Mutating a minibinder against a thioredoxin-like fold protein

Target, a thioredoxin-like fold domain-containing protein from an Actinomycetota bacterium: MTKMEILHMPGCSCCNQAIGYAENLKKEFDLEVETIDMTKNPEVVDKYNIRTSPGIVINGKLVSIGETTEQDMRKLLQEEQSK

Starting minibinder, 94 residues: GMIIFVIDKNYEIIGEITINIRGKSVREIVNIARSELRKVLPDISEEDFQEIIREIRDSLREFRAREPHHHVSRILPVPENGGKGRVMWNIEAN

Folding the sequences together gives this model.
């Protein structure tokens, strides 16, 4: 089971897109997705030293920041599974 | 639009500022943000305040230089009271 955390904030359409991509990718990967609102959980900002949204965390490691695509997220999951 | 969140050292949202950016220059938007942030952060050092304003201006310029439908966001630490205060914002069309 691969664990993905999506770090987001209100008013972030790129964040909403990333969340949607993650839900689609559950169909392709054995994937658990958690969405974390950084305005409600600001300790996560300190944990990953994140400076922009969205943030993509895979198995505890921040692997992407900012606007992304479903294909880029798929590649990150493929890389994680090949370890 | 632009939405600015101000979060204090206790992880409490102490400000949420929404600015309609349609039809406004970067200067006009920055002036509004400055005015509203002064109300929420009355005790902030001038140096820290000007850093926030500079970052807001830079992000607005970045947003305006890109194609429509882009998004810009920033999370800026504000070391008020030795804590981990934050100012966060999103800029999007509409």

The site on the target took in the stretch from Met9 to Cys14, loop residues Met38 and Thr39, a helical patch of Pro42, Glu43, Val45 and Asp46, and the loop from Ile50 to Ser53. The binder met it with strands and loops. Every structure and outcome below reflects a computational view of the interface, and none was measured in a lab. Each design was compared with the parent sequence, meaning the best design up to that point.

1. Predicted binding with E92S held. On the binder's fourth strand, Glu92 had rested against target Cys12 and hydrogen bonded to the side chain and backbone of Ser13. The shorter serine only grazed Gly11 and Ser13, which suggested that those bonds added little. The parent sequence was kept.

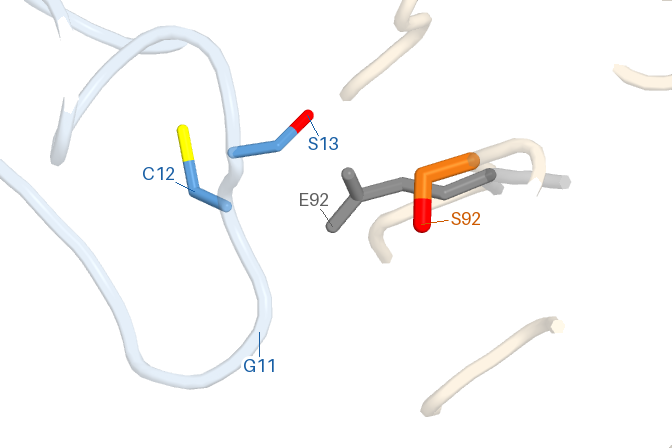
E92S, with the old side chain in gray, the new one in orange, and target Gly11, Cys12 and Ser13 in blue. Here and below, any dashes link polar atoms that lie close in one sampled model; the text counts only contacts that most of the models share.

2. With Y11K, binding was predicted to be better. In a binder loop, Tyr11 had touched target Pro42 and Glu43 and hydrogen bonded to Asp46. Lysine kept the Pro42 contact and formed a salt bridge with Glu43, so a positive charge probably suited this acidic helix. This design became the parent sequence.

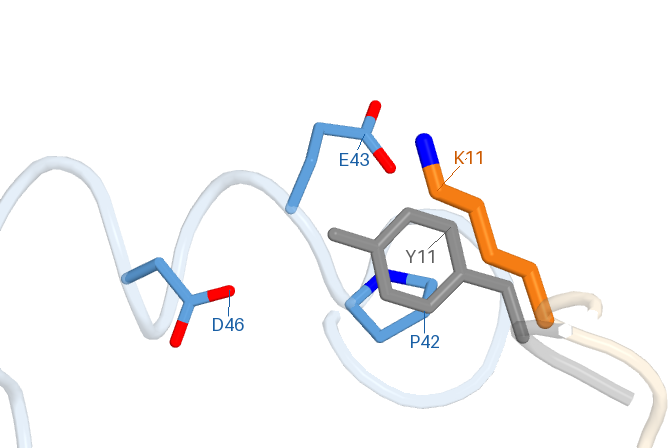
Y11K beside target Pro42, Glu43 and Asp46.

3. Modelled engagement of the target by the F5Y variant waned. Phe5, on the binder's first strand, had lain against target Pro10 and Thr39. Tyrosine kept both contacts and added a hydrogen bond to the Pro10 backbone, so the contacts alone did not explain the decline. Stripping water from the hydroxyl may have cost more than the bond returned. Phe5 stayed.

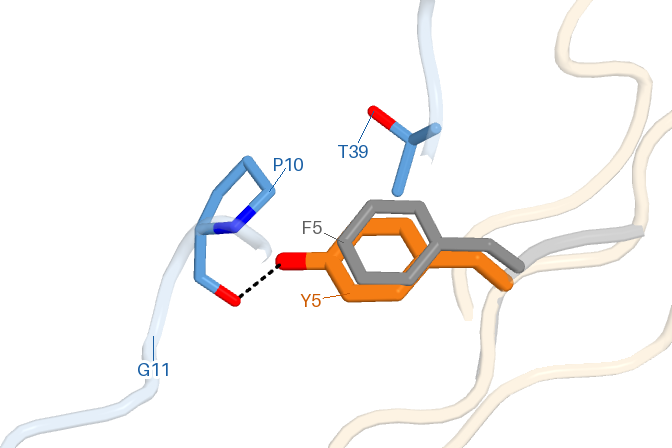
F5Y with target Pro10, Gly11 and Thr39.

4. The R86Y form was predicted to perform far better than the parent sequence. Arg86, on the binder's fourth strand, had touched target Val45 and formed a salt bridge with Asp46. Tyrosine lay across Pro42, Val45 and Asp46 and hydrogen bonded to Asp46. Binder Lys84 took over the salt bridge, and binder Pro77 met target Arg51. The ring probably covered the helix better without sacrificing the charge pairing. R86Y was carried forward with Y11K.

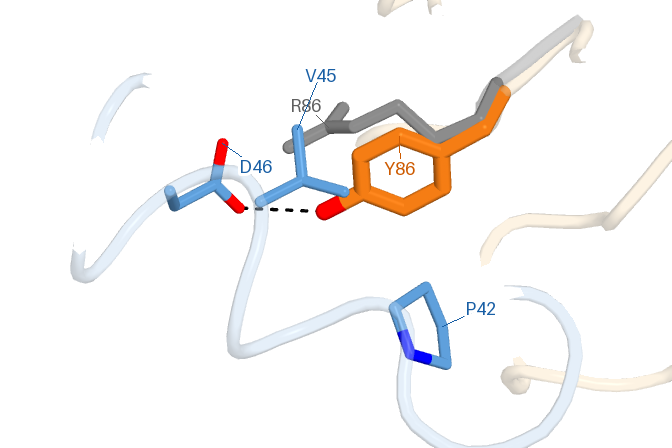
R86Y next to target Pro42, Val45 and Asp46.

5. For I75F, the computed verdict on binding was unfavorable. Ile75, on the binder's third strand, had nestled among target Met9, Met38, Val45, Ile50, Arg51 and Thr52. Phenylalanine kept the backbone hydrogen bond with Arg51 but traded Ile50 for Ser53. Other contacts rearranged: binder Met88, for example, left target Met9 and reached Pro42, while binder Ile13 lost Thr39. The ring was perhaps too bulky for this pocket, and it was dropped.

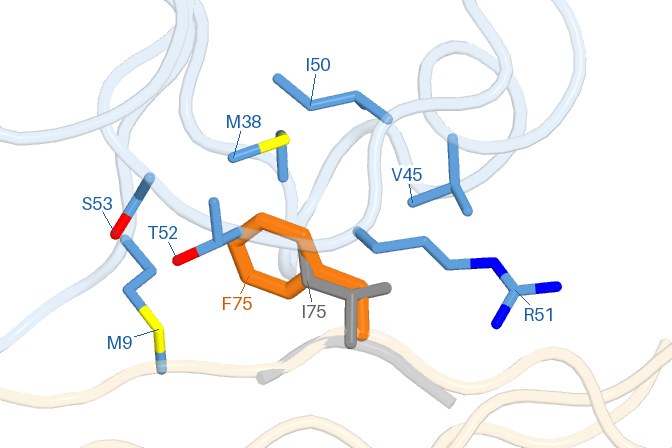
I75F among target Met9, Met38, Val45 and Ile50 through Ser53.

6. Expected binding with E47K stayed about level. Position 47, on the binder's second helix, made no lasting contact with the target as either glutamate or lysine, which probably explained why reversing its charge mattered so little. The mutation was not kept.

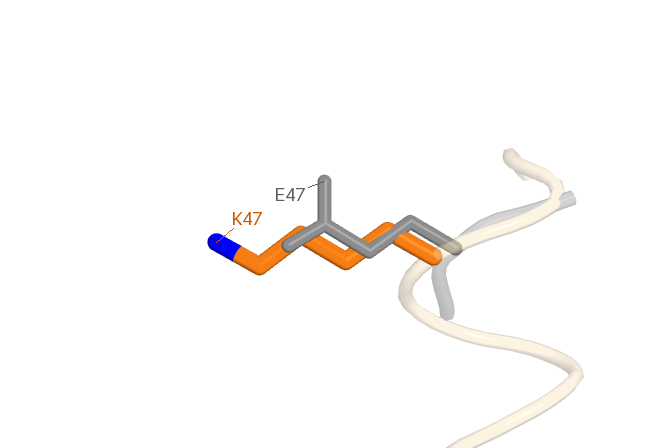
E47K, with no target residue near enough to draw.

7. With I13M, predicted binding was comparable. Both side chains reached target Thr39 from a binder loop, although binder Ile7 lost its contact with target Pro42 in the variant. Methionine seemed an adequate nonpolar substitute, but Ile13 stayed.

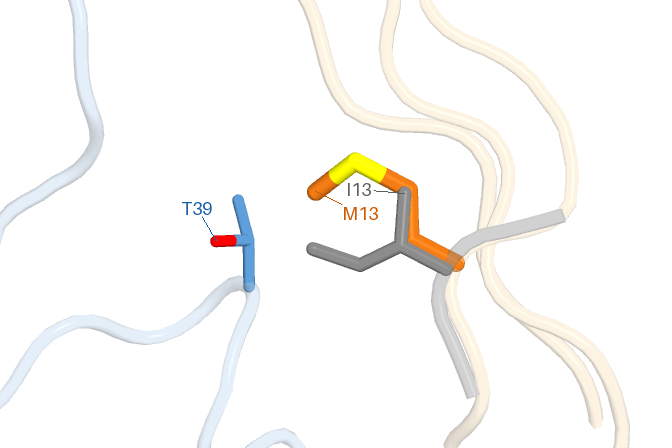
I13M beside target Thr39.

8. Computed engagement by the E92A variant was essentially unchanged. Alanine gave up the binder glutamate's hydrogen bonds to target Ser13 and found no consistent contact of its own. Together with E92S, this suggested that the glutamate was dispensable. The parent sequence stood.

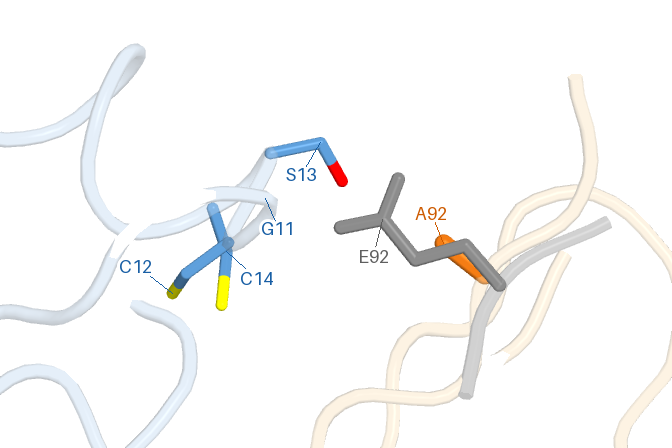
E92A near target Gly11, Cys12, Ser13 and Cys14.

9. The R74E form was predicted to perform on a par with the parent sequence. Arg74, on the binder's third strand, had only brushed target Met9 and Arg51. Glutamate might have paired with Arg51, but it merely skimmed that residue and formed no salt bridge. Arg74 was retained.

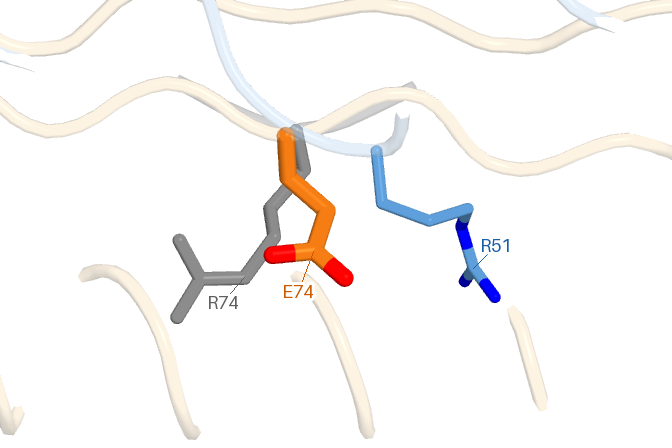
R74E alongside target Arg51.

10. For I75E, the predicted effect on binding was strongly unfavorable. The binder lost Ile75's pocket contacts and its backbone bond with target Arg51, and the glutamate ended up near the likewise negative target Asp46. The binder shifted position, with its Ser73 losing a backbone hydrogen bond to target Thr52 and its Glu55 gaining a salt bridge to Arg51. A largely nonpolar pocket beside an acid was probably a poor home for a carboxylate. Ile75 stayed.

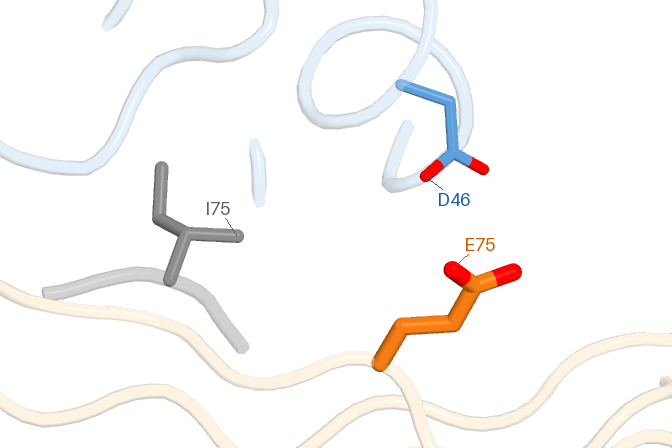
I75E near target Asp46, with the old binder laid onto the new pose.

11. Modelled binding with F5L worsened. Leucine still touched target Pro10 and Thr39, though binder Ile7 lost target Pro42. Since tyrosine had also fared worse, this spot appeared to prefer a flat aromatic ring without a polar tip. The mutation was discarded.

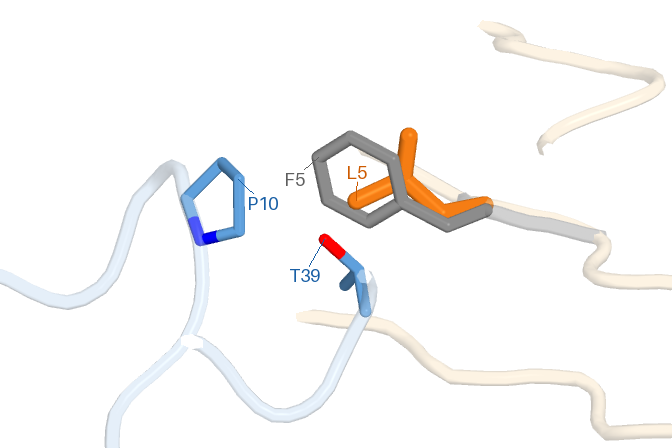
F5L with target Pro10 and Thr39.

12. With M88V, binding was predicted to be far poorer. From the binder's fourth strand, Met88 had reached target Met9, Met38 and Thr39. Valine no longer reached Met38, and neither did binder Ile75. Binder Ile7 and Ile13 also came away from target Pro42 and Thr39, respectively. The short, branched side chain probably left a gap that loosened the surrounding packing. Met88 was kept.

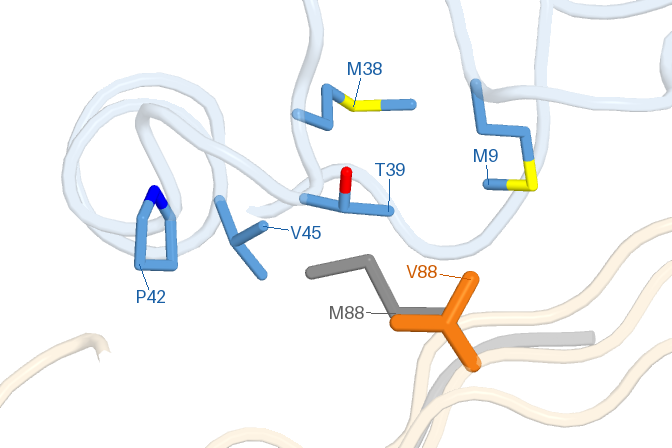
M88V among target Met9, Met38, Thr39, Pro42 and Val45.

13. Predicted engagement by the N90D variant persisted at about the same level. Asn90, on the binder's fourth strand, had contacted target Met9, Gly11 and Cys12 and hydrogen bonded to the Pro10 backbone. Aspartate, lacking the amide donor, kept only Cys12, which binder His71 no longer touched. These losses apparently cost little, and the parent sequence stood.

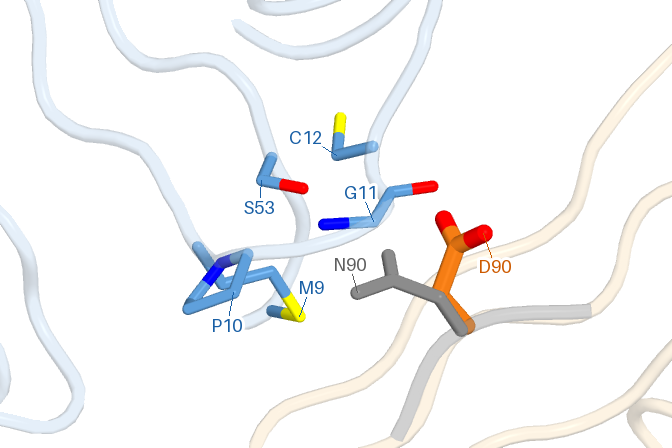
N90D beside target Met9 through Cys12 and Ser53.

14. The R74I form roughly matched the parent sequence in computed binding. Like arginine, isoleucine made only glancing contact with target Met9 and Arg51. Next door, binder Ser73 lost a hydrogen bond to target Thr52 and settled against Ser53. Position 74 thus accepted positive, negative and nonpolar side chains, and it was left as arginine.

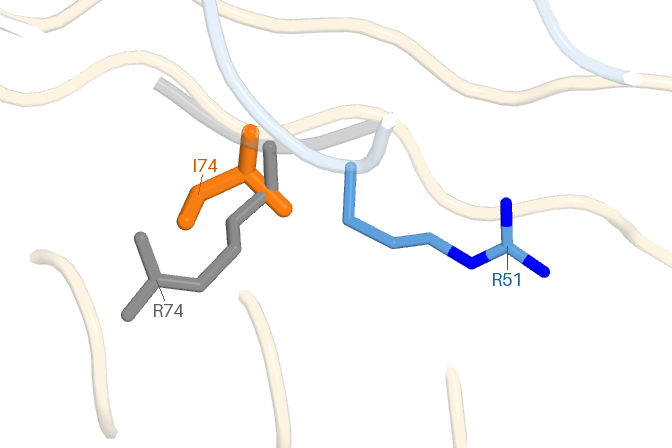
R74I next to target Arg51.

15. For P77L, the predicted effect on binding was neutral. Pro77, on the binder's third strand, had leaned on target Arg51, whereas leucine lightly brushed Val45, Asp46 and Arg51. The proline contact therefore seemed inessential, but leucine was not adopted.

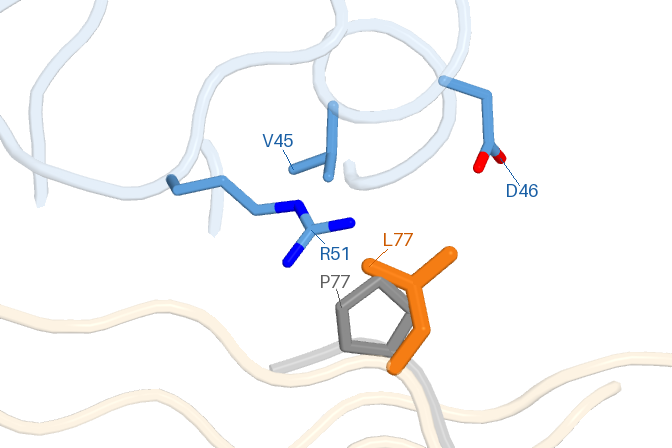
P77L with target Val45, Asp46 and Arg51.

16. Computed binding with H70I held steady. His70, in a binder loop, had made no persistent contact with the target. Isoleucine reached target Glu67, outside the main site, where an extra contact was apparently worth little. His70 remained.

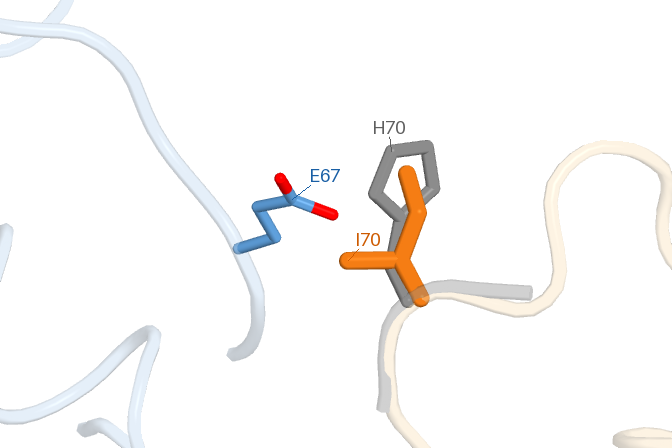
H70I beside target Glu67.

17. With N90L, binding was expected to be similar. The binder's new leucine kept the contacts with target Met9, Gly11 and Cys12 but could not hydrogen bond to the Pro10 backbone. As with N90D, that bond looked optional. The mutation was not carried forward.

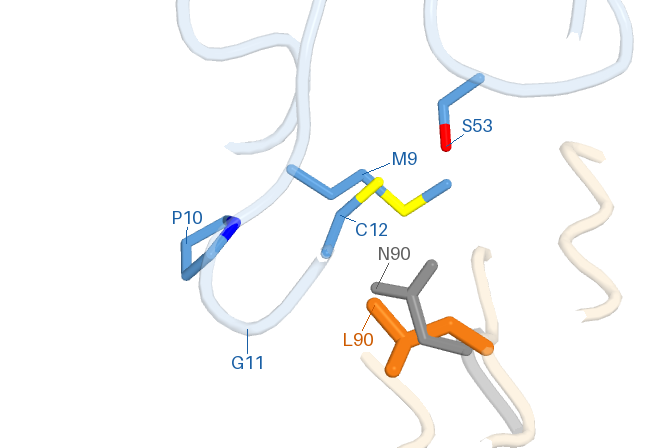
N90L near target Met9 through Cys12 and Ser53.

18. Modelled engagement by the S73T variant was about unchanged. On the binder's third strand, threonine preserved serine's hydrogen bonds to target Thr52 and the Ser53 backbone, but lost the bond to the Ser53 side chain. Binder Met88 and Asn90 lost touch with target Met9, and Asn90 also with Gly11. Retaining a hydroxyl may have been enough. The parent sequence was kept.

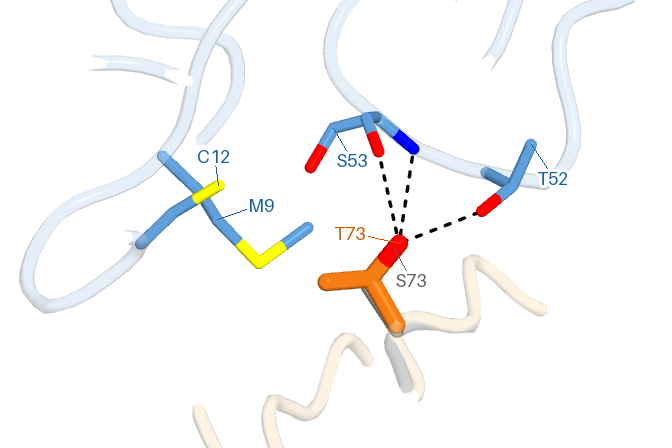
S73T with target Met9, Cys12, Thr52 and Ser53.

The best design overall carried Y11K and R86Y, had a confidently modelled interface, and was predicted to bind far better than the start: GMIIFVIDKNKEIIGEITINIRGKSVREIVNIARSELRKVLPDISEEDFQEIIREIRDSLREFRAREPHHHVSRILPVPENGGKGYVMWNIEAN

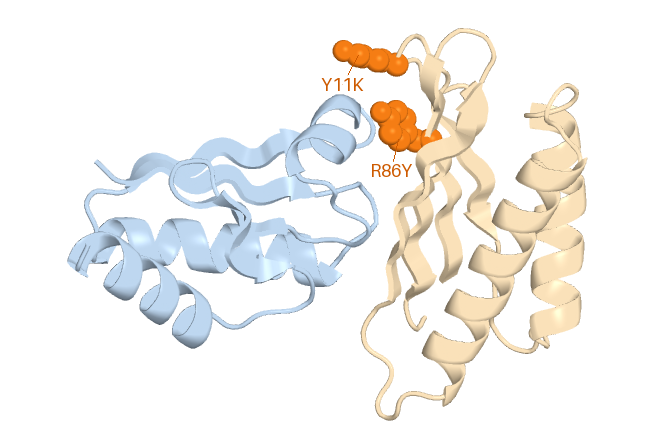
The final complex, with the target in pale blue, the binder in pale orange, and the Y11K and R86Y side chains as orange spheres.

For this target, the predictions favored a closely fitted nonpolar center: binder Ile75 in the pocket lined by target Met9, Met38, Val45 and Ile50, a long, flexible Met88 reaching target Met38, and the plain ring of Phe5 against target Pro10 and Thr39. Along the target's acidic helix, they favored lysine at binder position 11 to pair with Glu43, and tyrosine at 86 to cover Pro42, Val45 and Asp46, with binder Lys84 supplying the countercharge.

The predictions argued most strongly against a negative charge at binder position 75 or a short valine at 88, and also against phenylalanine at 75 and tyrosine or leucine at 5. Binder positions 13, 47, 70, 73, 74, 77, 90 and 92 tolerated the mutations tried without a clear predicted gain, although position 73 was only ever tested with a hydroxyl in place.